Nanobody design against an arginine-rich helical site

A surface crowded with arginines asks a binder to accommodate positive charge while also covering the nonpolar side chains nearby. This site, which also held leucines, aromatic rings and histidines, lay on the helices of a Complex 1 LYR protein domain-containing protein from the Closterium peracerosum-strigosum-littorale complex.

Target sequence: MPPPAPAQVLSLYRTLLREARRFQNYNIRHYAARRIHEGFAENRGMADPVKVEAAYEEGVRSLAVVRRQVVVCNMYAAPQPSVMEVDQPMARHSS

Starting nanobody: QVQLQESGGGLVQAGGSLRLSCAASGSTLDYFEIGWYRQAPGKEREQVAGIFSNGLTRYADSVKGRFTISRDNDTVYLQMNSLKPEDTAVYYCAAEDLLEPGPNGESFYWGQGTQVTVSS

Computed backbone of the complex, before any changes:
Amino acid sequence: MPPPAPAQVLSLYRTLLREARRFQNYNIRHYAARRIHEGFAENRGMADPVKVEAAYEEGVRSLAVVRRQVVVCNMYAAPQPSVMEVDQPMARHSS
Amino acid sequence: QVQLQESGGGLVQAGGSLRLSCAASGSTLDYFEIGWYRQAPGKEREQVAGIFSNGLTRYADSVKGRFTISRDNDTVYLQMNSLKPEDTAVYYCAAEDLLEPGPNGESFYWGQGTQVTVSS
Repeated sequence: MPPPAPAQVLSLYRTLLREARRFQNYNIRHYAARRIHEGFAENRGMADPVKVEAAYEEGVRSLAVVRRQVVVCNMYAAPQPSVMEVDQPMARHSS
Repeated sequence: QVQLQESGGGLVQAGGSLRLSCAASGSTLDYFEIGWYRQAPGKEREQVAGIFSNGLTRYADSVKGRFTISRDNDTVYLQMNSLKPEDTAVYYCAAEDLLEPGPNGESFYWGQGTQVTVSS
């Protein structure tokens, strides 16, 4: 498969943030946004086509996960954080 | 609430260079795209370039290789080299909040615009 175009990468980034926007809980929303931001920053300037394609595919999988977790998190209060990109702190309240 | 102030427009001969600046204030800009749009007479406004807080950038095809967007804290610059008469337009700084809409539901903020005129 051809490597993703830069426009596809940016579209994915914007789409991930728009999906993260849907988390009703402020702390979960901002944690998800921070993880998205940092993930794309870490991969900025990556030149190896194989690594670029792998990172893009990971982002696509993350989009599906975020979409599902938005539904779950907005519907149910979890006793501990979801294993999706919200892997933190069991001792704190989220609000 | 984001406030945007452009500067640096003017008249330049074809082949010349200009540097536009956009000072942004009023909010944290953690999840914004800040960029430059332009509108020539009789044409629709188009995005020229954008920069994200994580360093990602994008450019219109018509300016790739000639224009460079950069960011220093809350100031965004557009370096315009090898200018052509076709680049003549009003250039607007704009910011889009990708995560949190403003108090009135707005997520796009615009500057007042600065005229760039490239003479042949």

Residues were numbered sequentially along each chain, without an antibody numbering scheme. All structures and binding outcomes were computational estimates, and none was measured. A script chose the edits and applied each set to the running best, initially the starting nanobody.

1. In T28N+R58Y+P101R, binder Thr28 in CDR1 had made no steady contact, Arg58 in CDR2 had touched target Leu10 close to Arg14, and Pro101 in CDR3 had rested on target Arg21. The variant was predicted to form a tighter complex than the starting nanobody and became the running best. Tyr58 kept the Leu10 contact without facing Arg14 with a like charge, a plausible benefit, although Arg101 introduced such a pairing at Arg21. Binder Gln47 gained a hydrogen bond to Arg14, and binder Glu96 traded its salt bridge with Arg14 for one with Arg21. No edit could be credited alone.

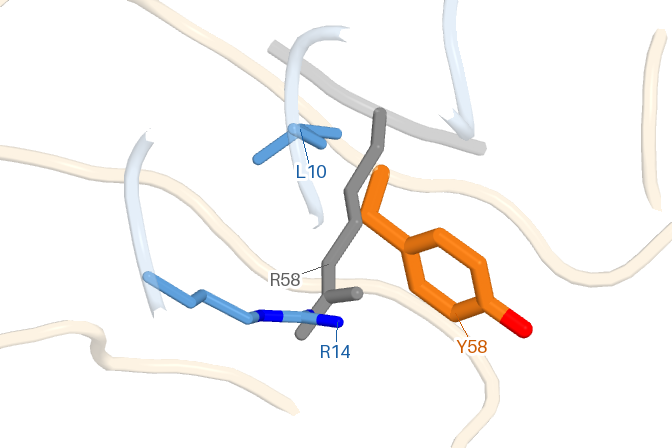
R58Y beside target Leu10 and Arg14, with the old side chain gray, the new one orange and target residues blue. Here and below, any dashes link polar atoms that lie close in one sampled model; a bond that most other predictions lack is treated as absent in the text.

2. E100Q+S107Q changed CDR3, where Glu100 had formed a salt bridge with target Arg29 and a hydrogen bond with His30, and Ser107 had grazed target Arg21. After these edits, the binder was expected to hold on more loosely than the running best. Gln107 hydrogen-bonded to Arg21, but Gln100 only brushed the target. Losing the charge pair probably outweighed the gain.

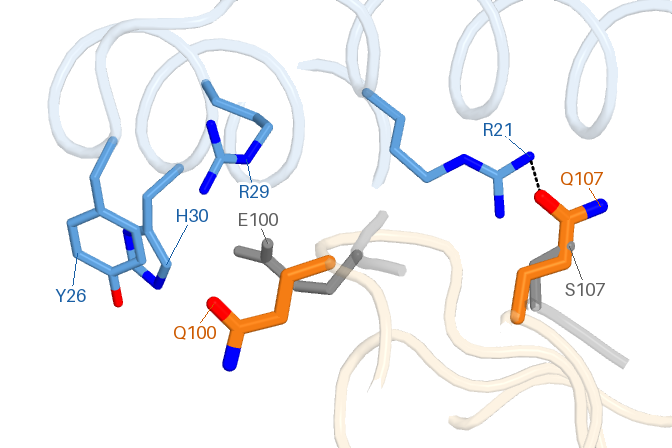
E100Q+S107Q with target Arg21, Tyr26, Arg29 and His30.

3. D97W+E100Q removed two CDR3 acids: Asp97, whose backbone had hydrogen-bonded to target Arg21, and Glu100, the partner of target Arg29 and His30. Against the running best, the variant lost heavily on predicted affinity. It could not be placed reliably on the target. The larger drop than in design 2 suggested an added cost from tryptophan, perhaps through bulk or lost charge.

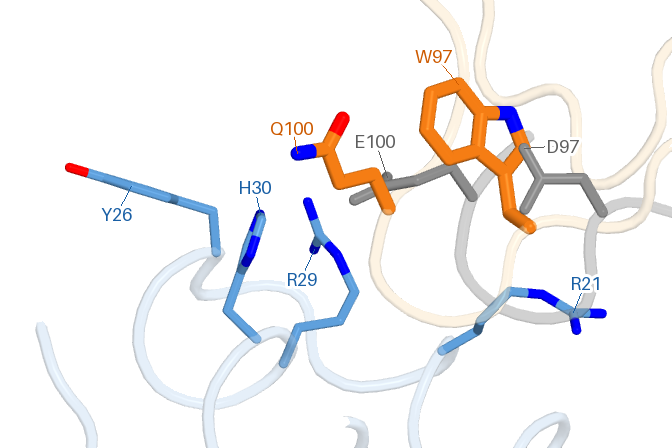
D97W+E100Q with target Arg21, Arg29 and His30.

4. F52W+G55L enlarged two CDR2 residues. Phe52 had lain against target Leu10, Tyr13 and Arg14, while Gly55 had just reached target Arg44. For this pair, the prediction was much looser binding than the running best. No dependable pose emerged, so crowding by tryptophan and loop strain from losing glycine remained guesses.

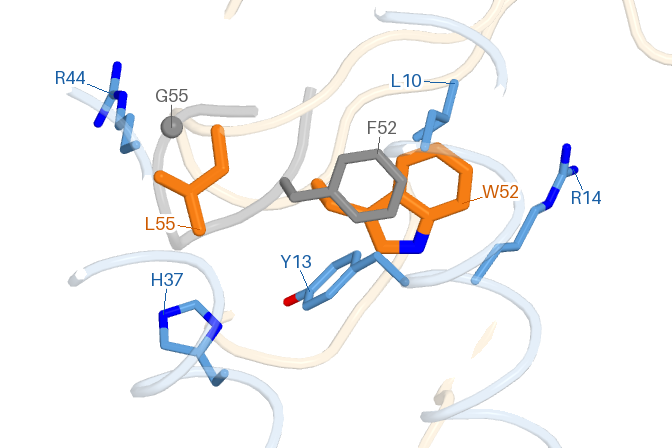
F52W+G55L with target Leu10, Tyr13, Arg14 and Arg44.

5. F52W+L99R combined the same replacement of Phe52 with an edit to CDR3 Leu99, which had touched target Arg29, His30 and Ala33. The modelled complex was far weaker than that of the running best, and its geometry was uncertain. Tryptophan again came under suspicion, but an arginine placed near Arg29 could also have been repelled.

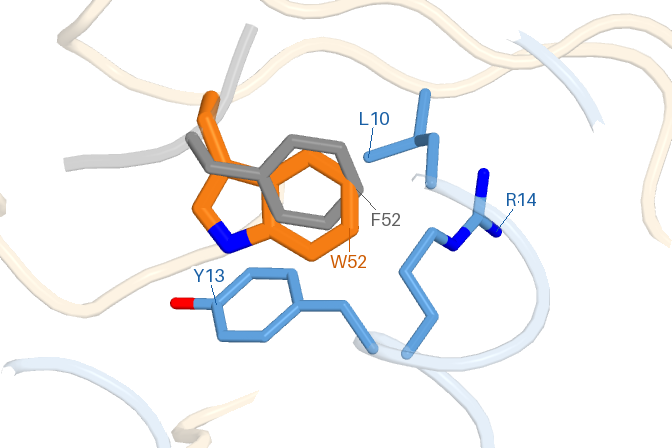
F52W with target Leu10, Tyr13 and Arg14.

6. N54S+G55S+E100L altered CDR2 and CDR3. Binder Asn54 had hydrogen-bonded to target Tyr13 and touched His37, Gly55 had skimmed target Arg44, and Glu100 had engaged target Arg29 and His30. After the edits, the predicted hold was far looser than the running best's. No reliable arrangement was found. Leucine could not replace the acid's polar bonds, and serine may have been too short at position 54.

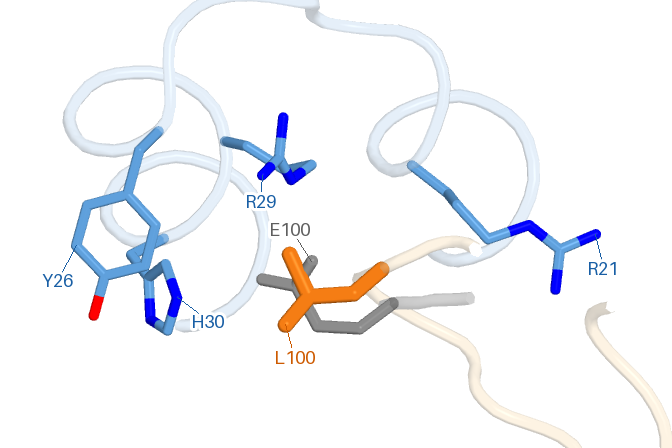
E100L with target Arg21, Arg29 and His30.

7. In Y31F+F52L+S107I, CDR1 Tyr31 had covered target Leu17, Ala33 and His37, Phe52 had met target Leu10, Tyr13 and Arg14, and Ser107 had grazed target Arg21. Against the running best, this design lost on computed affinity. Phe31 touched target Ala33, Arg34 and His37, Leu52 retained only Tyr13, and Ile107 found no steady partner. Binder Asp30 and Glu106 gained salt bridges, while Glu96 and Asp97 lost their bonds to Arg21. Thinner packing at position 52 may have contributed.

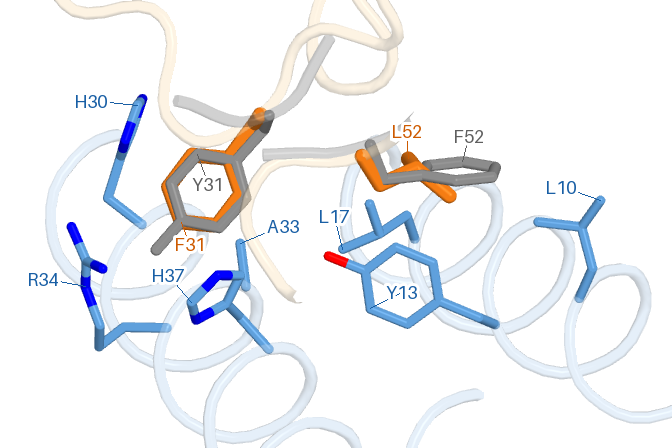
Y31F+F52L with target Leu10, Tyr13, Leu17, Ala33 and His37.

8. S53D+S107I replaced two marginal binder serines, Ser53 in CDR2 near target His37 and Ser107 near target Arg21. Here the prediction was looser binding than the running best. Asp53 hydrogen-bonded to His37 and Ile107 made no lasting contact, while binder Gln47 lost target Arg14 and binder Leu98 lost target Arg18. The new hydrogen bond apparently did not repay the losses elsewhere.

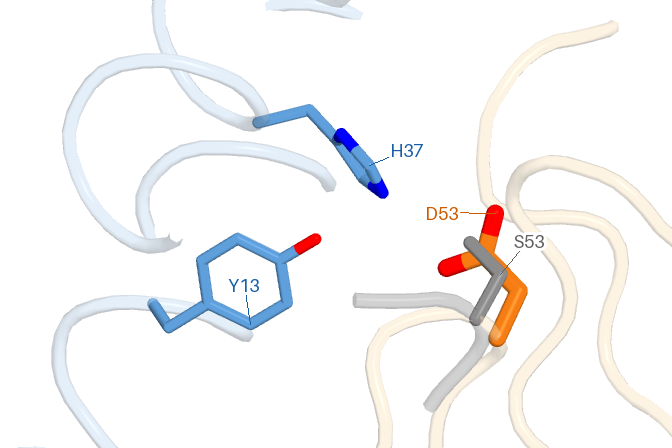
S53D with target Tyr13 and His37.

9. Y31F+F52L+R101P changed the binder rings at 31 and 52, which had spanned the target from Leu10 to His37, and restored proline where Arg101 had met target Arg21. The complex was predicted to be less tight than that of the running best. Phe31 added target Arg34 and Pro101 still touched Arg21, but Leu52 missed target Arg14. Binder Asn54 lost its hydrogen bond to target Tyr13, and binder Glu96 its bridge to Arg21. These losses seemed to exceed any relief from charge repulsion.

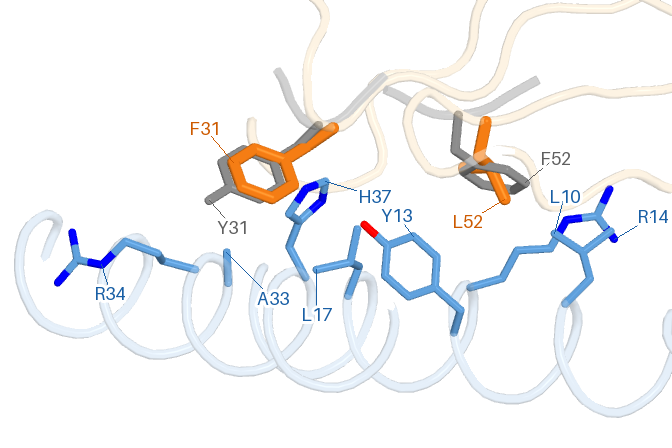
Y31F+F52L with target Leu10, Tyr13, Arg14, Arg34 and His37.

10. In E33S+L56S+E96F, CDR1 Glu33 had formed a salt bridge with target Arg14, CDR2 Leu56 had covered target Leu10 and Tyr13, and CDR3 Glu96 had bridged target Arg18 and Arg21. After these edits, the binder was expected to grip far more loosely than the running best. Its placement was unresolved. Stripping acids from the arginines was a likely cause, though lost leucine packing could also have mattered.

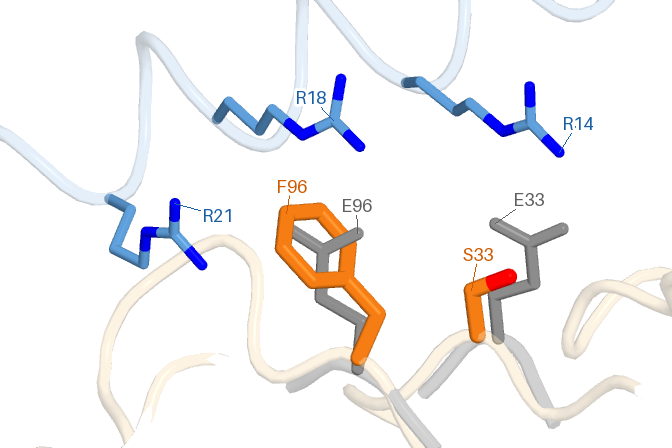
E33S+E96F, laid onto the earlier design's pose, with target Arg14, Arg18 and Arg21.

11. L98E+R101Y edited CDR3, where Leu98 had leaned on target Leu17 and Arg18, and Arg101 on target Arg21. Against the running best, the variant lost by a wide margin on predicted affinity and gave no trustworthy pose. Although an acid might seem suited to this basic site, position 98 probably needed a nonpolar group against Leu17. The tyrosine's share was unknown.

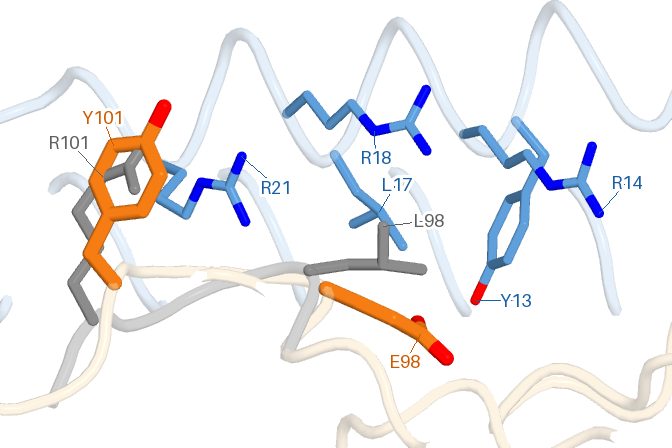
L98E+R101Y, laid onto the earlier design's pose, with target Leu17, Arg18 and Arg21.

12. T57A+E100D shortened CDR2 Thr57, which had brushed target Leu10, and CDR3 Glu100, which had bonded to target Arg29 and His30. For this pair the prediction was tighter binding, and it became the running best. Ala57 stayed marginal, and Asp100 kept both the salt bridge and the hydrogen bond. Binder Leu99 exchanged packing on target Arg29 and Ala33 for a backbone hydrogen bond to Arg29. The shorter acid may have seated the loop better, but its effect was not separated from alanine's.

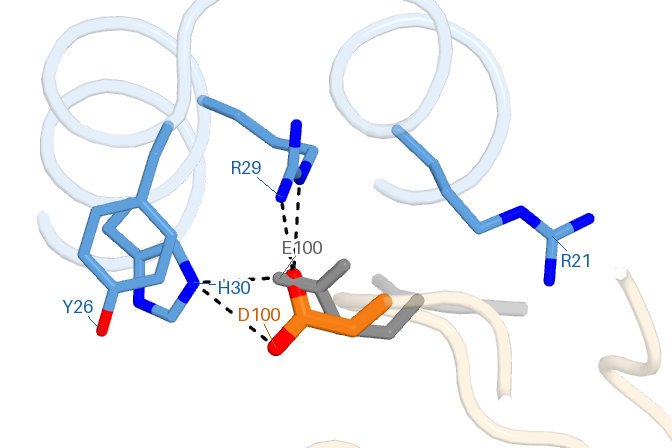
E100D with target Arg21, Arg29 and His30.

13. In F52L+N54L+D100E, Phe52 had touched target Leu10, Tyr13 and Arg14, Asn54 had met target His37 and made a backbone hydrogen bond with Arg44, and Asp100 had held target Arg29 and His30. The modelled complex was about as tight as that of the running best, which stayed in place. Leu54 spread over target Tyr13, His37, Phe40 and Ala41, Leu52 lost Arg14, and Glu100 kept the acid's bonds. Broader packing at 54 may have offset the other edits.

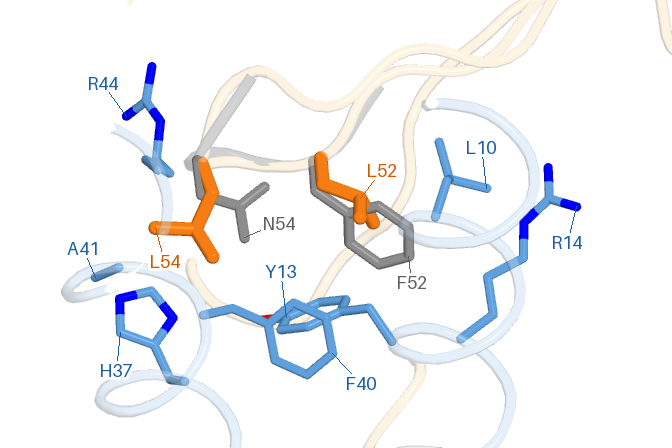
F52L+N54L with target Tyr13, Arg14, His37, Phe40 and Ala41.

14. E33Q+Y58Q+L99H replaced binder Glu33, paired with target Arg14, along with Tyr58 on target Leu10 and Leu99 beside target Arg29 and His30. After the edits, the computed hold was much looser than the running best's. With no credible pose, the cause was uncertain, although this design shared the loss of Glu33's charge with design 10.

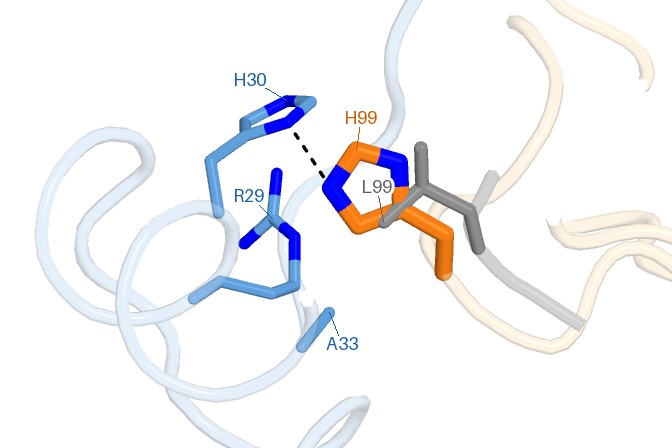
L99H with target Arg29, His30 and Ala33.

15. F52Y+R101L added a hydroxyl to the binder ring lying on target Leu10, Tyr13 and Arg14, and removed the positive charge near target Arg21. Against the running best, the variant lost badly on predicted affinity and could not be positioned with confidence. A hydroxyl may have been hard to bury there, or Arg101 may have helped in a way its contacts did not reveal.

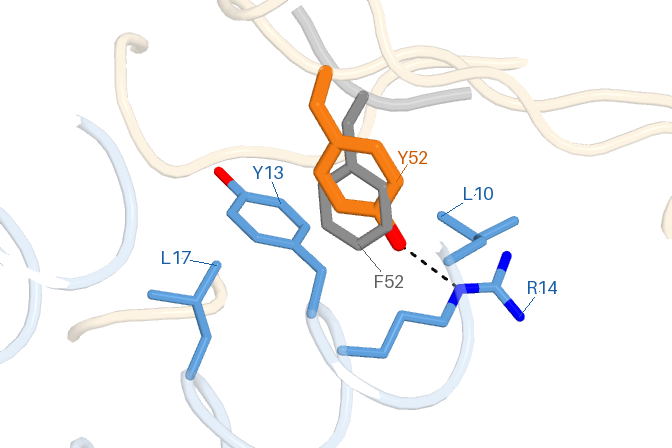
F52Y with target Leu10, Tyr13, Arg14 and Leu17.

16. In N54L+G55D+L98F, binder Asn54 had contacted target His37 and Arg44, Gly55 had lacked a steady partner, and Leu98 had rested on target Leu17 and Arg18. This combination was predicted to bind more tightly and became the running best. Leu54 covered target Tyr13, His37, Phe40, Ala41 and Arg44, Asp55 just reached Arg44, and Phe98 added target Arg14 to the leucine's contacts. Binder Tyr31 lost Leu17. Wider nonpolar packing was a likely reason, consistent with design 13, though the added negative charge could also have helped.

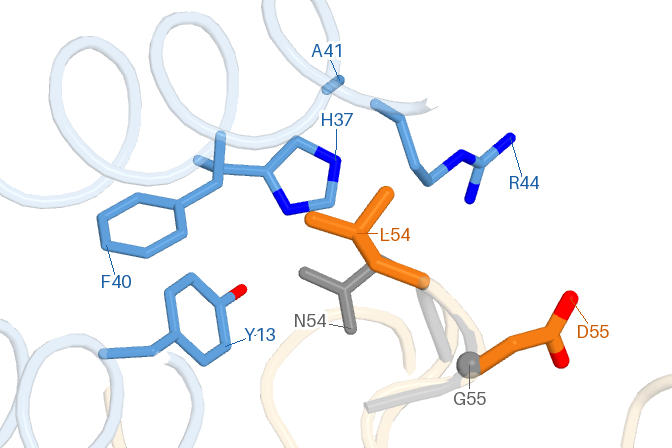
N54L+G55D with target Tyr13, His37, Phe40, Ala41 and Arg44.

17. Y31W+L56F+E96D enlarged binder Tyr31, on target Ala33 and His37, and Leu56, on target Tyr13, while shortening Glu96, which had bridged target Arg18 and Arg21. The complex was predicted to be far weaker than that of the running best. Trp31 traded His37 for target Leu17, Phe56 added target Val9 and Phe40, and Asp96 bridged only Arg18. The shorter acid perhaps lacked reach, and the larger rings may have fitted poorly despite their new contacts.

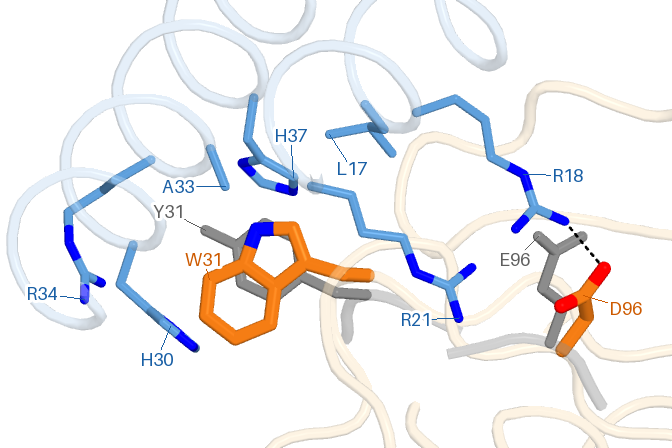
Y31W+E96D with target Leu17, Arg18, Arg21, Ala33 and His37.

18. In F52G+F98Y+L99D, binder Phe52 had covered target Leu10, Tyr13 and Arg14, Phe98 had covered target Arg14, Leu17 and Arg18, and Leu99 had met target Arg29 and His30. After these edits, the binder was expected to hold on far more loosely than the running best. Gly52 made no steady contact, Tyr98 kept only Leu17, and Asp99 hydrogen-bonded to His30. Binder Leu56 also lost Tyr13, so widespread loss of packing was the probable cause.

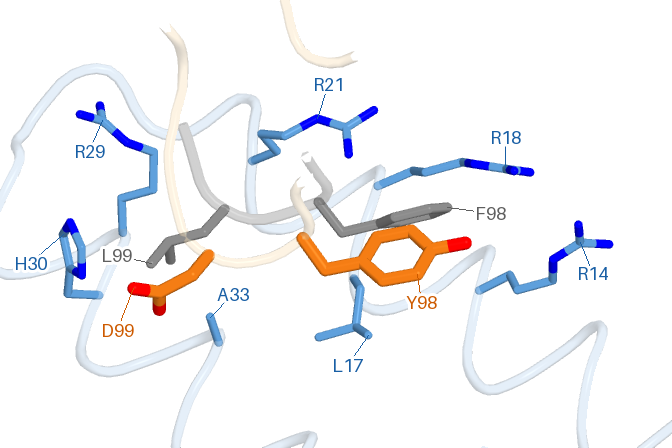
F98Y+L99D with target Arg14, Leu17, Arg18, Arg29 and His30.

The overall best was design 16, which carried T28N+N54L+G55D+T57A+R58Y+L98F+E100D+P101R, accumulated through designs 1, 12 and 16. It was predicted to bind far more tightly than the starting nanobody, and its interface was modelled with confidence.

Final sequence: QVQLQESGGGLVQAGGSLRLSCAASGSNLDYFEIGWYRQAPGKEREQVAGIFSLDLAYYADSVKGRFTISRDNDTVYLQMNSLKPEDTAVYYCAAEDFLDRGPNGESFYWGQGTQVTVSS

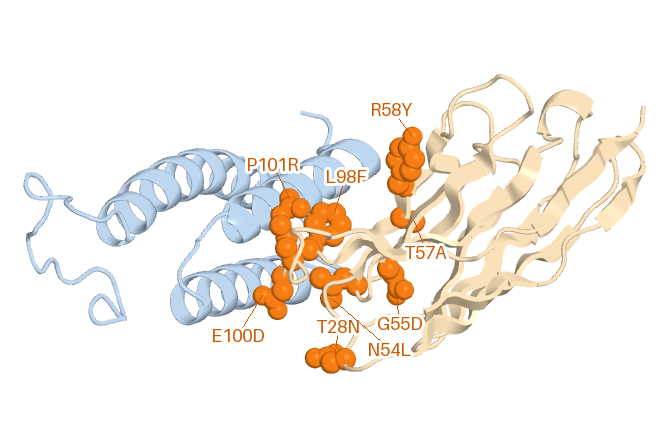
The whole final complex, with the target pale blue, the binder pale orange and side chains that differ from the start as orange spheres.

The predictions favored binder acids matched to particular target arginines: Glu33 to Arg14, Glu96 to Arg18 and Arg21, and Asp100 to Arg29. Length seemed to matter, with glutamate preferred at 96 and aspartate at 100, where glutamate was also workable. Framework Gln47 and the backbone of Asp97 added hydrogen bonds. Alongside these, the predictions favored largely nonpolar binder side chains: Phe52, Leu56 and Tyr58 over the target's Leu10 and Tyr13 patch, Leu54 toward target Phe40, Phe98 on target Leu17 and its neighboring arginines, Leu99 on target His30, and Tyr31 on target Ala33 and His37.

Because edits always came in groups, these preferences remained inferences. The predictions disfavored designs that neutralized the paired acids, put charge at 98 or 99, or placed tryptophan at 31, 52 or 97. No design that replaced Phe52 improved predicted binding, and leucine there managed a tie only in the design that also carried Leu54.